An arginine on a beta strand stands out at this site, which also offers two phenylalanines, a histidine and a patch of methionine and valine. The target is a lipocalin-like domain-containing protein from Undibacterium, possibly just one domain of it, and the binder is an antibody Fv. Every structure and outcome here is a model's prediction, not an experimental finding.

Target sequence: MRIALIYAAYFATISMLTLGDLSAQVLTQTNKDLGNGYRFQESKQINVSGRWHSDRSFKFLYFEKRHLCQCTEFSISPSGQYAVYQMTGSKEIASFRRDKNTVTVHSKLPLGKLKQVTWGKIEKNVELEIQTNSAGDETTLVKRRLKLP

Starting design: VH: DVQLQESGPSLVKPSQTLSLTCSVTGDSDSINGWSWIRKFPGNRLEYMGYVYGRAILNYNPSLKSRISITRDTSKNQYYLDLNSVTTEDTATYYCANPGLSYWGQGTLVTVSA VL: DIVLTQSPATLSVTPGNSVSLSCRASQSIYNDLHWYQQKSHESPRLLIKYATIRESGIPSRFRGRGRGTRFRLSINSVETEDFGMYFCQQRYELSYTFGGGTKLEIK

Folding the sequences together gives this model.
Amino acid sequence: MRIALIYAAYFATISMLTLGDLSAQVLTQTNKDLGNGYRFQESKQINVSGRWHSDRSFKFLYFEKRHLCQCTEFSISPSGQYAVYQMTGSKEIASFRRDKNTVTVHSKLPLGKLKQVTWGKIEKNVELEIQTNSAGDETTLVKRRLKLP
Amino acid sequence: DVQLQESGPSLVKPSQTLSLTCSVTGDSDSINGWSWIRKFPGNRLEYMGYVYGRAILNYNPSLKSRISITRDTSKNQYYLDLNSVTTEDTATYYCANPGLSYWGQGTLVTVSA
Amino acid sequence: DIVLTQSPATLSVTPGNSVSLSCRASQSIYNDLHWYQQKSHESPRLLIKYATIRESGIPSRFRGRGRGTRFRLSINSVETEDFGMYFCQQRYELSYTFGGGTKLEIK
């Protein structure tokens, strides 16, 4: 991780100078052990002015060796038995079951941005809050309940 | 409707650096990371690596010492540099999203003297 | 690296018949096995993700199954548009790997 970040920062600096634009962007990368075999990696982009731009963060979720997603959003159940996440790009929402090491894609959900995951007392039961767009640029929050397999 | 298009030289000499560009058009605001894959003669596919922003996250270990994947954010362009090529690097090169659900058209690169 | 072995290398079939393609992993990859189609002069197209889930727009005649180390792709009632190369891929661990491919050709 540290070597890759160093190479990226070094190369990025050279590229900005060769383009004749003195502005530069710096990526920082953090890794967090989330317990129960999960690890979170976040990469954030900062412009030359030194301000964080949280809208440009990249979130990566791992379980042991597995790269579960580049995620727009994720949540891990309190016991760690389940993870729910939304993949960048496809906007598909998936769940991971730890004891079976199995990913399920939930294709019958409304398309939109996953905003919140609320875990039931029985963690198979989860409520998702999804922000959808309607015609005319209006946004709507839709709640869906799932029983995870 | 996202489209990925590879471009670069079709012929590269051994020991030189192969440099390719992936241009992204269409709805590109949801794609912040890119993968490179190559297909050798004989239909063998090899995942080369991917990058998010300017951070190099995942390289194929067999290429780790020779590969660099970078980005020009002002142009929605992504670059592959493969150093010290040999004739064994002759392949069709593709760029794709991390989930490998959207692929470019591919560009054939021949490495020969 | 996780090696994926596809068989048969070539499969000849008359349109209308059904086929099954095999992919074997050198270690368990659970359900992290994905199938691609590549027709002549085209880029690969994702067919099946996570062993069993069809990508949007893929006809129902394509069906994936398997878990662990043994996986199959079935094509019921092969159509003329289905001929080409089929590859399996694992995304269980880096570096991601592909199988050697199965060529589906007209008999």
């Amino acid at each position: 991780m540290r070597i890759a970040l160093i190479y990226a920062a070094y190369f990025a600096t050279i590229s900005m100078l060769t383009l004749g634009d003195l502005s530069a962007q710096v990526l920082t990368q953090t890794n967090k052990d989330l317990g129960n075999g999960y690890r979170f990696q976040e990469s954030k982009q900062i412009n030359v002015s030194g301000r964080w731009h949280s809208d440009r963060s990249f979130k990566f979720l791992y379980f042991e060796k597995r790269h579960l997603c580049q995620c727009t959003e994720f949540s891990i159940s309190p016991s760690g038995q389940y993870a729910v996440y939304q993949m960048t790009g496809s906007k598909e929402i998936a769940s991971f079951r730890r004891d079976k090491n199995t990913v399920t894609v939930h294709s019958k959900l409304p398309l939109g941005k996953l905003k919140q995951v609320t875990w039931g007392k029985i963690e198979k039961n989860v409520e998702l809050e999804i922000q959808t767009n309607s015609a005319g640029d209006e946004t709507t929050l839709v709640k869906r309940r799932l029983k995870l397999p | 409707d996202v489209q990925l298009q590879e471009s670069g030289p079709s012929l590269v000499k051994p020991s030189q650096t192969l440099s390719l560009t992936c241009s992204v058009t269409g709805d590109s605001d949801s794609i912040n990371g890119w993968s490179w894959i190559r297909k050798f003669p004989g239909n063998r596919l090899e995942y080369m690596g991917y990058v998010y922003g300017r951070a190099i996250l995942n390289y194929n270990p067999s290429l780790k010492s020779r590969i660099s994947i970078t980005r020009d954010t002002s142009k929605n362009q992504y670059y592959l540099d493969l150093n010290s090529v040999t004739t064994e690097d002759t392949a069709t090169y593709y760029c794709a999203n991390p989930g490998l659900s959207y692929w470019g058209q591919g560009t054939l690169v021949t490495v020969s003297a | 690296d996780i090696v994926l072995t596809q068989s048969p290398a070539t499969l000849s079939v008359t349109p209308g018949n059904s086929v099954s393609l095999s992919c074997r992993a050198s270690q368990s990859i659970y359900n992290d096995l994905h199938w691609y189609q590549q027709k002549s002069h085209e880029s690969p197209r994702l067919l099946i993700k996570y062993a069993t889930i069809r990508e949007s727009g893929i006809p129902s005649r394509f069906r994936g199954r398997g878990r662990g180390t043994r996986f199959r792709l079935s094509i019921n009632s092969v159509e003329t548009e289905d001929f080409g190369m089929y590859f399996c891929q694992q995304r269980y661990e880096l570096s991601y790997t592909f199988g050697g491919g199965t060529k589906l050709e007209i008999k």

Binder residues are marked VH or VL and numbered sequentially along each chain, and unmarked residues belong to the target. Each trial makes its substitutions in the template, meaning the best design so far, and is compared with it.

Q: How does the starting design fare with VL Y30W + Y92D, in CDR-L1 and CDR-L3?

A: It comes out far behind in the prediction. In the template, VL Y30 rests against N101 and VL Y92 against R66, but the variant cannot be placed on the target with confidence. Aspartate might seem a natural partner for arginine, yet it gives up the ring that lies against R66, while tryptophan needs more room than tyrosine. Either change could be responsible, and neither is kept.

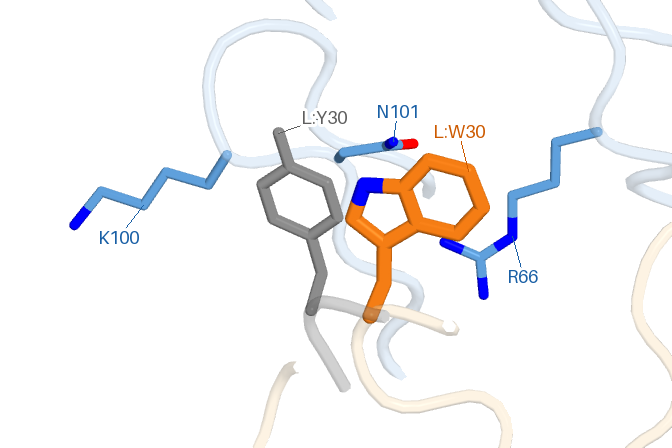
VL Y30W is shown near the target's R66, K100 and N101, with the old side chain in gray, the new one in orange and target residues in blue. Here and below, any dashes link polar atoms that lie close in one sampled model; only those that persist from model to model count as bonds in the text.

Q: What follows from VH Y50F + VL Y50H, one in the second CDR of each chain?

A: The variant ranks lower, so the template stands. VH Y50 packs against F60, and VL Y50 covers the nonpolar patch of M87, V103 and V105. The variant has no reliable pose from which to read new contacts. Phenylalanine removes only a hydroxyl, whereas histidine offers the patch a smaller, more polar ring. That makes the VL substitution a plausible suspect, though this trial cannot separate the two.

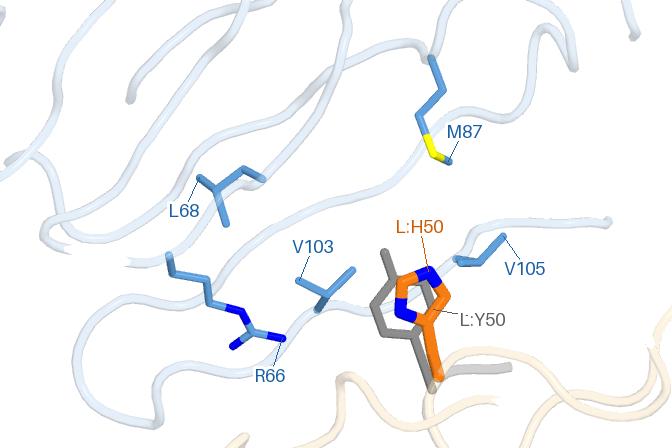
VL Y50H is shown with the target's M87, V103 and V105.

Q: Where does VH G99Y + VL Y96L, in CDR-H3 and CDR-L3, place the design?

A: It comes out ahead in the prediction and becomes the template. VH G99 has no steady contact, while the tyrosine replacing it reaches M87 and hydrogen-bonds to the backbone of Q70. VL Y96L gives up a hydrogen bond to H67 and makes no lasting contact in return. The new tyrosine's reach is an appealing explanation, but the pose also shifts, and the gain belongs to the pair.

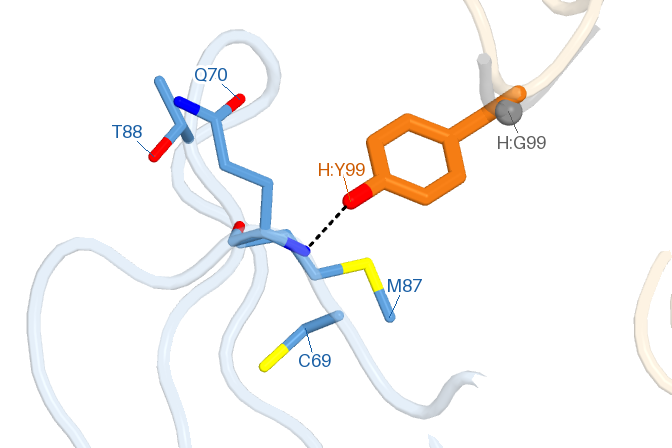
VH G99Y is shown with the target's C69, Q70, M87 and T88.

Q: What is the effect of VL N31Y + Y50M, in CDR-L1 and CDR-L2?

A: The design ranks far lower, and both substitutions are dropped. VL N31 touches T102 and hydrogen-bonds to the backbone of V103, while VL Y50 now lies on V103 and V105. The variant finds no dependable pose. Tyrosine probably cannot reproduce the short reach of the asparagine's amide, and methionine, although nonpolar, lacks a broad flat face to lay over the valines.

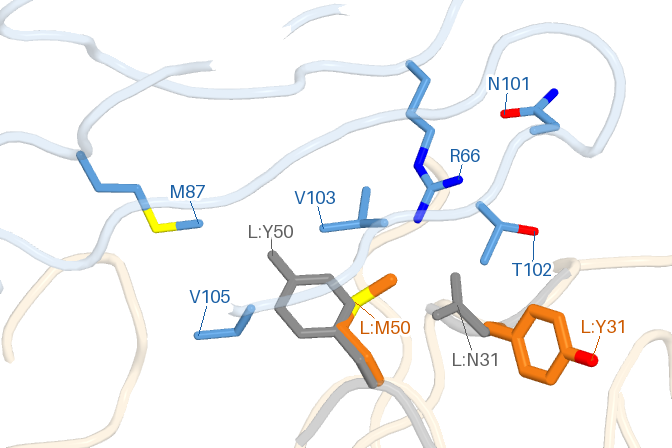
VL Y50M and N31Y are shown near the target's T102, V103 and V105, with the variant laid onto the earlier design's pose.

Q: How does VH N32D, in CDR-H1, compare with the template?

A: The two are about level in the prediction, and the template keeps its asparagine. VH N32 packs against F58. The similarly shaped aspartate holds that contact and adds packing and a salt bridge with R56. One possible reason this earns nothing is that burying a charge costs about as much in lost hydration as the pairing returns.

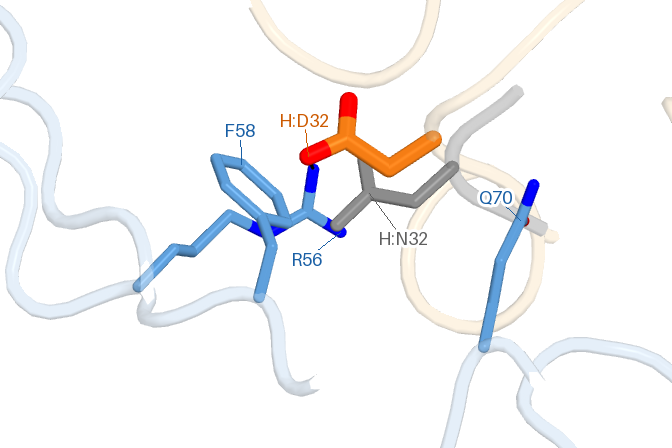
VH N32D is shown with the target's R56, F58 and Q70.

Q: What happens with VH S30N + G33I, both in CDR-H1?

A: This pair ranks higher and is carried forward. VH S30 makes a backbone-to-backbone hydrogen bond with G89, whereas the asparagine has no steady contact. VH G33 makes no steady contact either, but isoleucine there packs against F58, a good chemical match for a branched hydrocarbon side chain.

The pose shifts as well. VL Y92 gains a backbone-to-backbone hydrogen bond with H67, VH R71 is no longer close to the like charge of R56, and VL E93 loses a salt bridge with K65. The added nonpolar packing may help, but its share cannot be isolated.

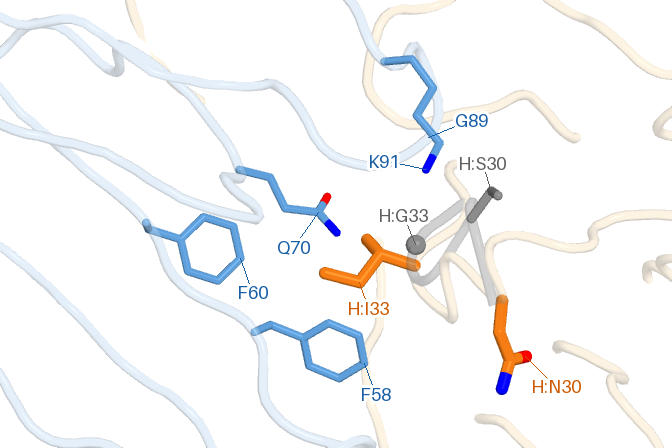
VH S30N and G33I are shown with the target's F58, F60, Q70 and G89.

Q: How does VH N30S + VL T52S, in CDR-H1 and CDR-L2, turn out?

A: It falls behind in the prediction and is set aside. VH N30 has no steady contact, and the restored serine only grazes T88 and G89. VL position 52 makes no lasting contact as threonine or serine. The pose moves, parting VH Y50 from F60 and VL L94 from Y62. The substituted residues' own contacts do not explain the drop, which cautions against crediting the previous gain to isoleucine alone.

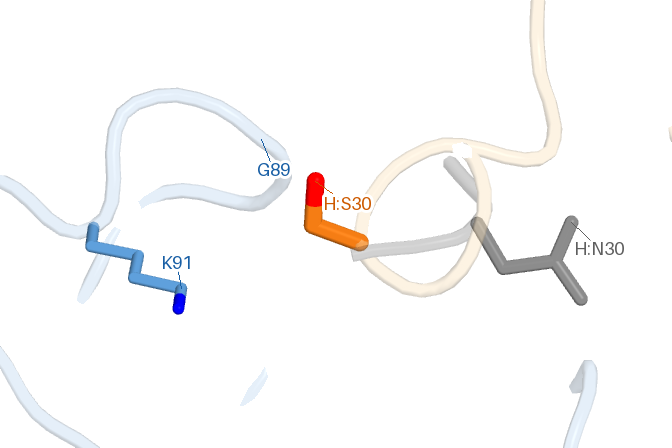
VH N30S is shown near the target's G89 and K91, with the old binder laid onto the new pose.

Q: What does VH D29E, in CDR-H1, do to the ranking?

A: It leaves the ranking about where it was, and the aspartate stays. Both acids form a salt bridge with K91, whose long, flexible side chain can presumably adjust to the extra methylene. Elsewhere VH Y50 loses its packing against F60, with no evident net cost.

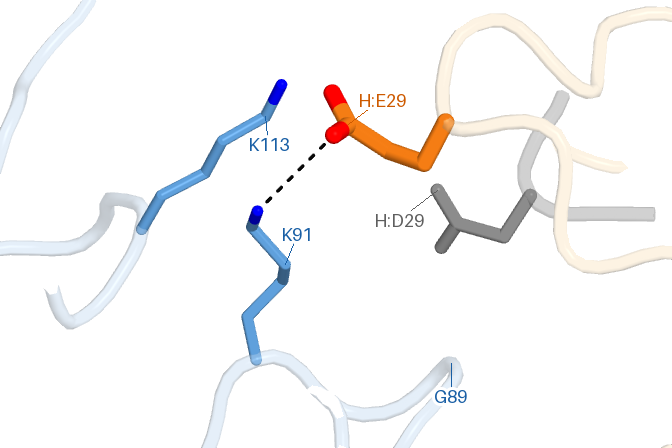
VH D29E is shown with the target's G89, K91 and K113.

Q: How does the template respond to VL N31L + Y92R, in CDR-L1 and CDR-L3?

A: The variant lands far behind in the prediction and is discarded. In the template, VL N31 hydrogen-bonds to R66 and the V103 backbone while touching T102. VL Y92 lies against R66 and pairs its backbone with that of H67. No trustworthy pose emerges for the variant. Leucine's side chain cannot make the amide's hydrogen bonds, and arginine would bring a positive charge next to R66, so either could do harm.

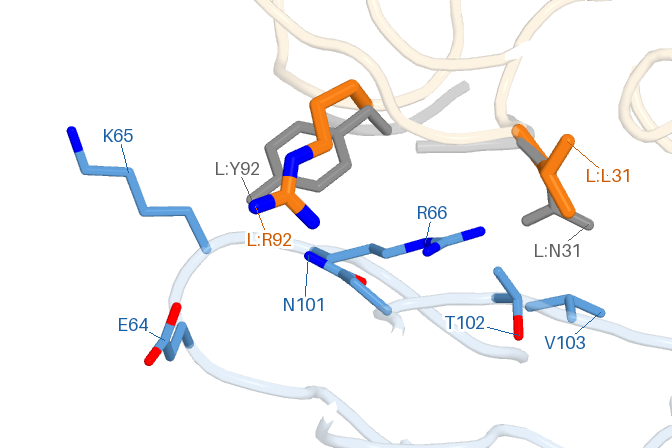
VL Y92R and N31L are shown near the target's K65, R66, T102 and V103.

Q: What comes of VH R54Y + VL L94Y, in CDR-H2 and CDR-L3?

A: The design ranks lower, and the template is unchanged. VH position 54 trades the arginine's contact with L17 for tyrosine packing against Q45 and R56. VL L94 touches Y62 and H67, but tyrosine there finds no steady partner. The pose shifts, costing the VH Y50 contact with F60 and the backbone hydrogen bond between VL Y92 and H67. The larger ring may fit the leucine's space poorly, although the VH substitution could also drive the movement.

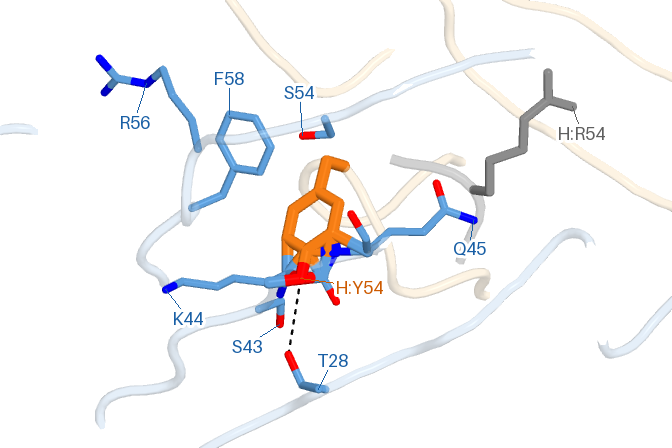
VH R54Y is shown near the target's Q45, R56 and F58, with the old binder laid onto the new pose.

Q: Where does VH P98L, in CDR-H3, stand against the template?

A: It comes out ahead in the prediction, so leucine enters the template. Proline and leucine both merely brush Q70, so direct contact does not explain the gain. Elsewhere, VH Y99 gains a hydrogen bond to H67, and the backbone of VH I31 gains one to Q70. On the other side, VH Y99 leaves M87, VL L94 leaves Y62, and VH R71 again sits near the like charge of R56. Removing proline's backbone constraint may let the loop settle more favorably.

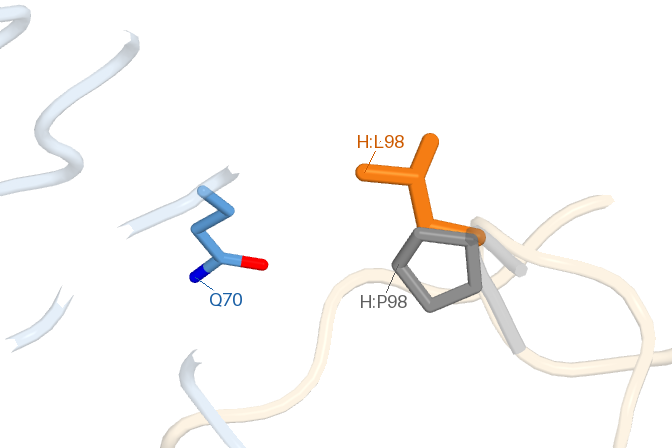
VH P98L is shown with the target's Q70.

Q: What is the outcome of VH I56P + Y99Q, in CDR-H2 and CDR-H3?

A: The pair ranks lower and is not kept. VH position 56 has no steady contact before or after. VH Y99 packs against H67 and hydrogen-bonds to both H67 and the Q70 backbone, whereas glutamine only just reaches Q70. Losing the tyrosine's ring and reach is a likely cause, though proline could also distort CDR-H2.

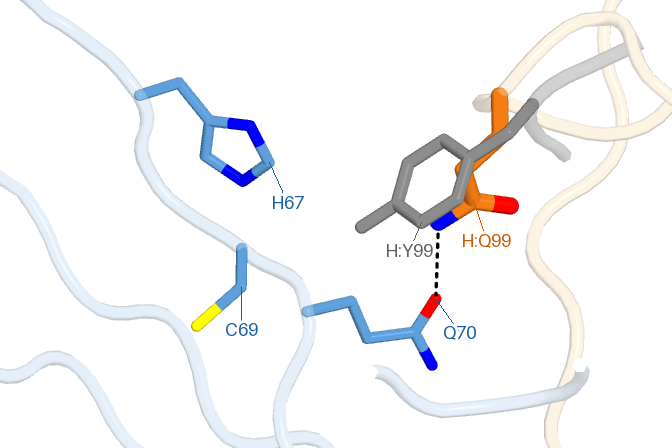
VH Y99Q is shown with the target's H67, C69 and Q70.

Q: How does VL Y50T, in CDR-L2, fare?

A: It comes out behind in the prediction, and the tyrosine remains. VL Y50 spans M87, V103 and V105, while threonine scarcely touches V103. Nearby, VL I53 loses its contact with V105. This single substitution suggests that the patch needs a large ring to cover it, which also fits the paired trials with histidine and methionine here.

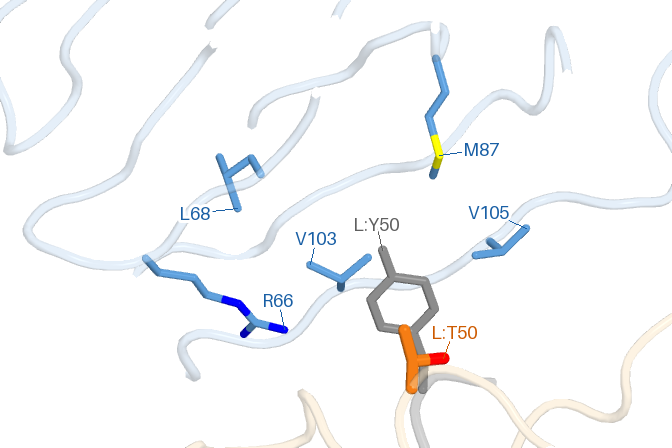
VL Y50T is shown with the target's M87, V103 and V105.

Q: What does VL L94E, in CDR-L3, bring?

A: It brings a lower rank, so the leucine stays. VL L94 now packs against F60 and H67, and glutamate exchanges both for Y62. VH Y52 also rearranges, gaining F60 and hydrogen bonds to Q29 and S43, but losing L27 and its packing and hydrogen bond with R56. Together with the earlier tyrosine variant, this suggests that a medium-sized aliphatic side chain fits these rings better than a charged or bulkier one.

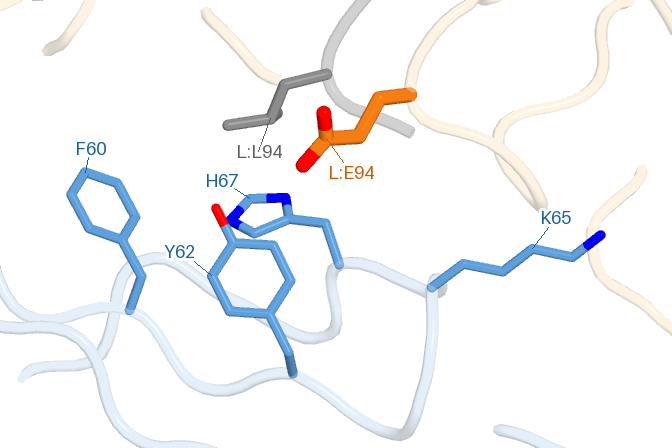
VL L94E is shown with the target's F60, Y62 and H67.

Q: What happens with VL D32W, in CDR-L1?

A: It roughly ties with the template, which keeps the aspartate. VL D32 packs against R66 and forms a salt bridge with it. Tryptophan gives up the bridge but packs against R66, L68, F96 and V103 and hydrogen-bonds to the N101 backbone.

The pose shifts, so VH L98 meets H67, VL Y30 meets K100, VL Y92 hydrogen-bonds to R66, and VH R71 moves away from R56. Meanwhile VH Y52 loses its packing against R56, and VH Y99 its hydrogen bond to H67. These gains and losses appear to cancel.

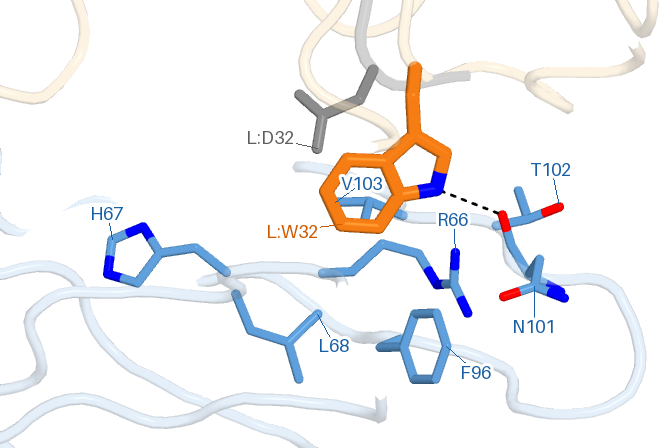
VL D32W is shown with the target's R66, L68, F96, N101 and V103.

The best design overall carries VH S30N + G33I + P98L + G99Y and VL Y96L. It ranks far higher than the starting design, and its interface is predicted with confidence.

Final design: VH: DVQLQESGPSLVKPSQTLSLTCSVTGDSDNINIWSWIRKFPGNRLEYMGYVYGRAILNYNPSLKSRISITRDTSKNQYYLDLNSVTTEDTATYYCANLYLSYWGQGTLVTVSA VL: DIVLTQSPATLSVTPGNSVSLSCRASQSIYNDLHWYQQKSHESPRLLIKYATIRESGIPSRFRGRGRGTRFRLSINSVETEDFGMYFCQQRYELSLTFGGGTKLEIK

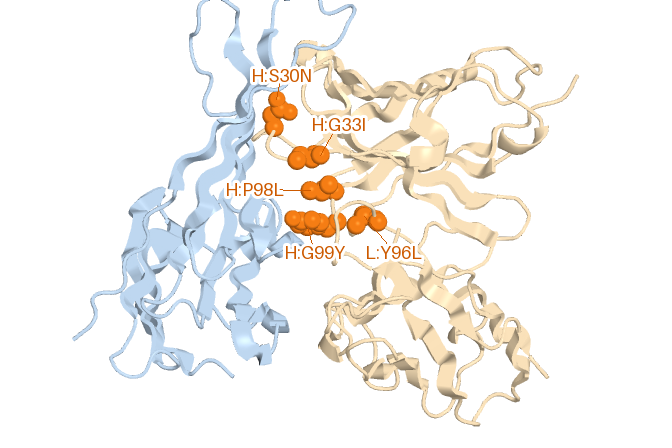
The whole final complex is shown with the target in pale blue, the binder in pale orange and the side chains that differ from the start as orange spheres.

On the VL side, the predictions favor tyrosine at position 50 over M87, V103 and V105, and leucine at position 94 against F60 and H67. Single substitutions support both choices. They also favor keeping the small amide of VL N31 and the ring of VL Y92 beside R66, although these were changed only in pairs. At VL position 32, aspartate and tryptophan suit R66 about equally.

On the VH side, the favored design sets the nonpolar I33 against F58, F60 and Q70, and the long aromatic Y99 against H67 and the Q70 backbone. VH Y52, never substituted, lies across L27, K44, Q45, R56 and F58. Leucine is preferred to proline at VH position 98, apparently for an indirect reason.

The predictions weigh against shrinking VL Y50 or putting an acid at VL position 94. Less certainly, they disfavor replacing VH Y99 with glutamine, placing either charge at VL position 92, or swapping VL N31 for leucine or tyrosine. An added salt bridge or a longer list of contacts does not by itself improve the predicted rank.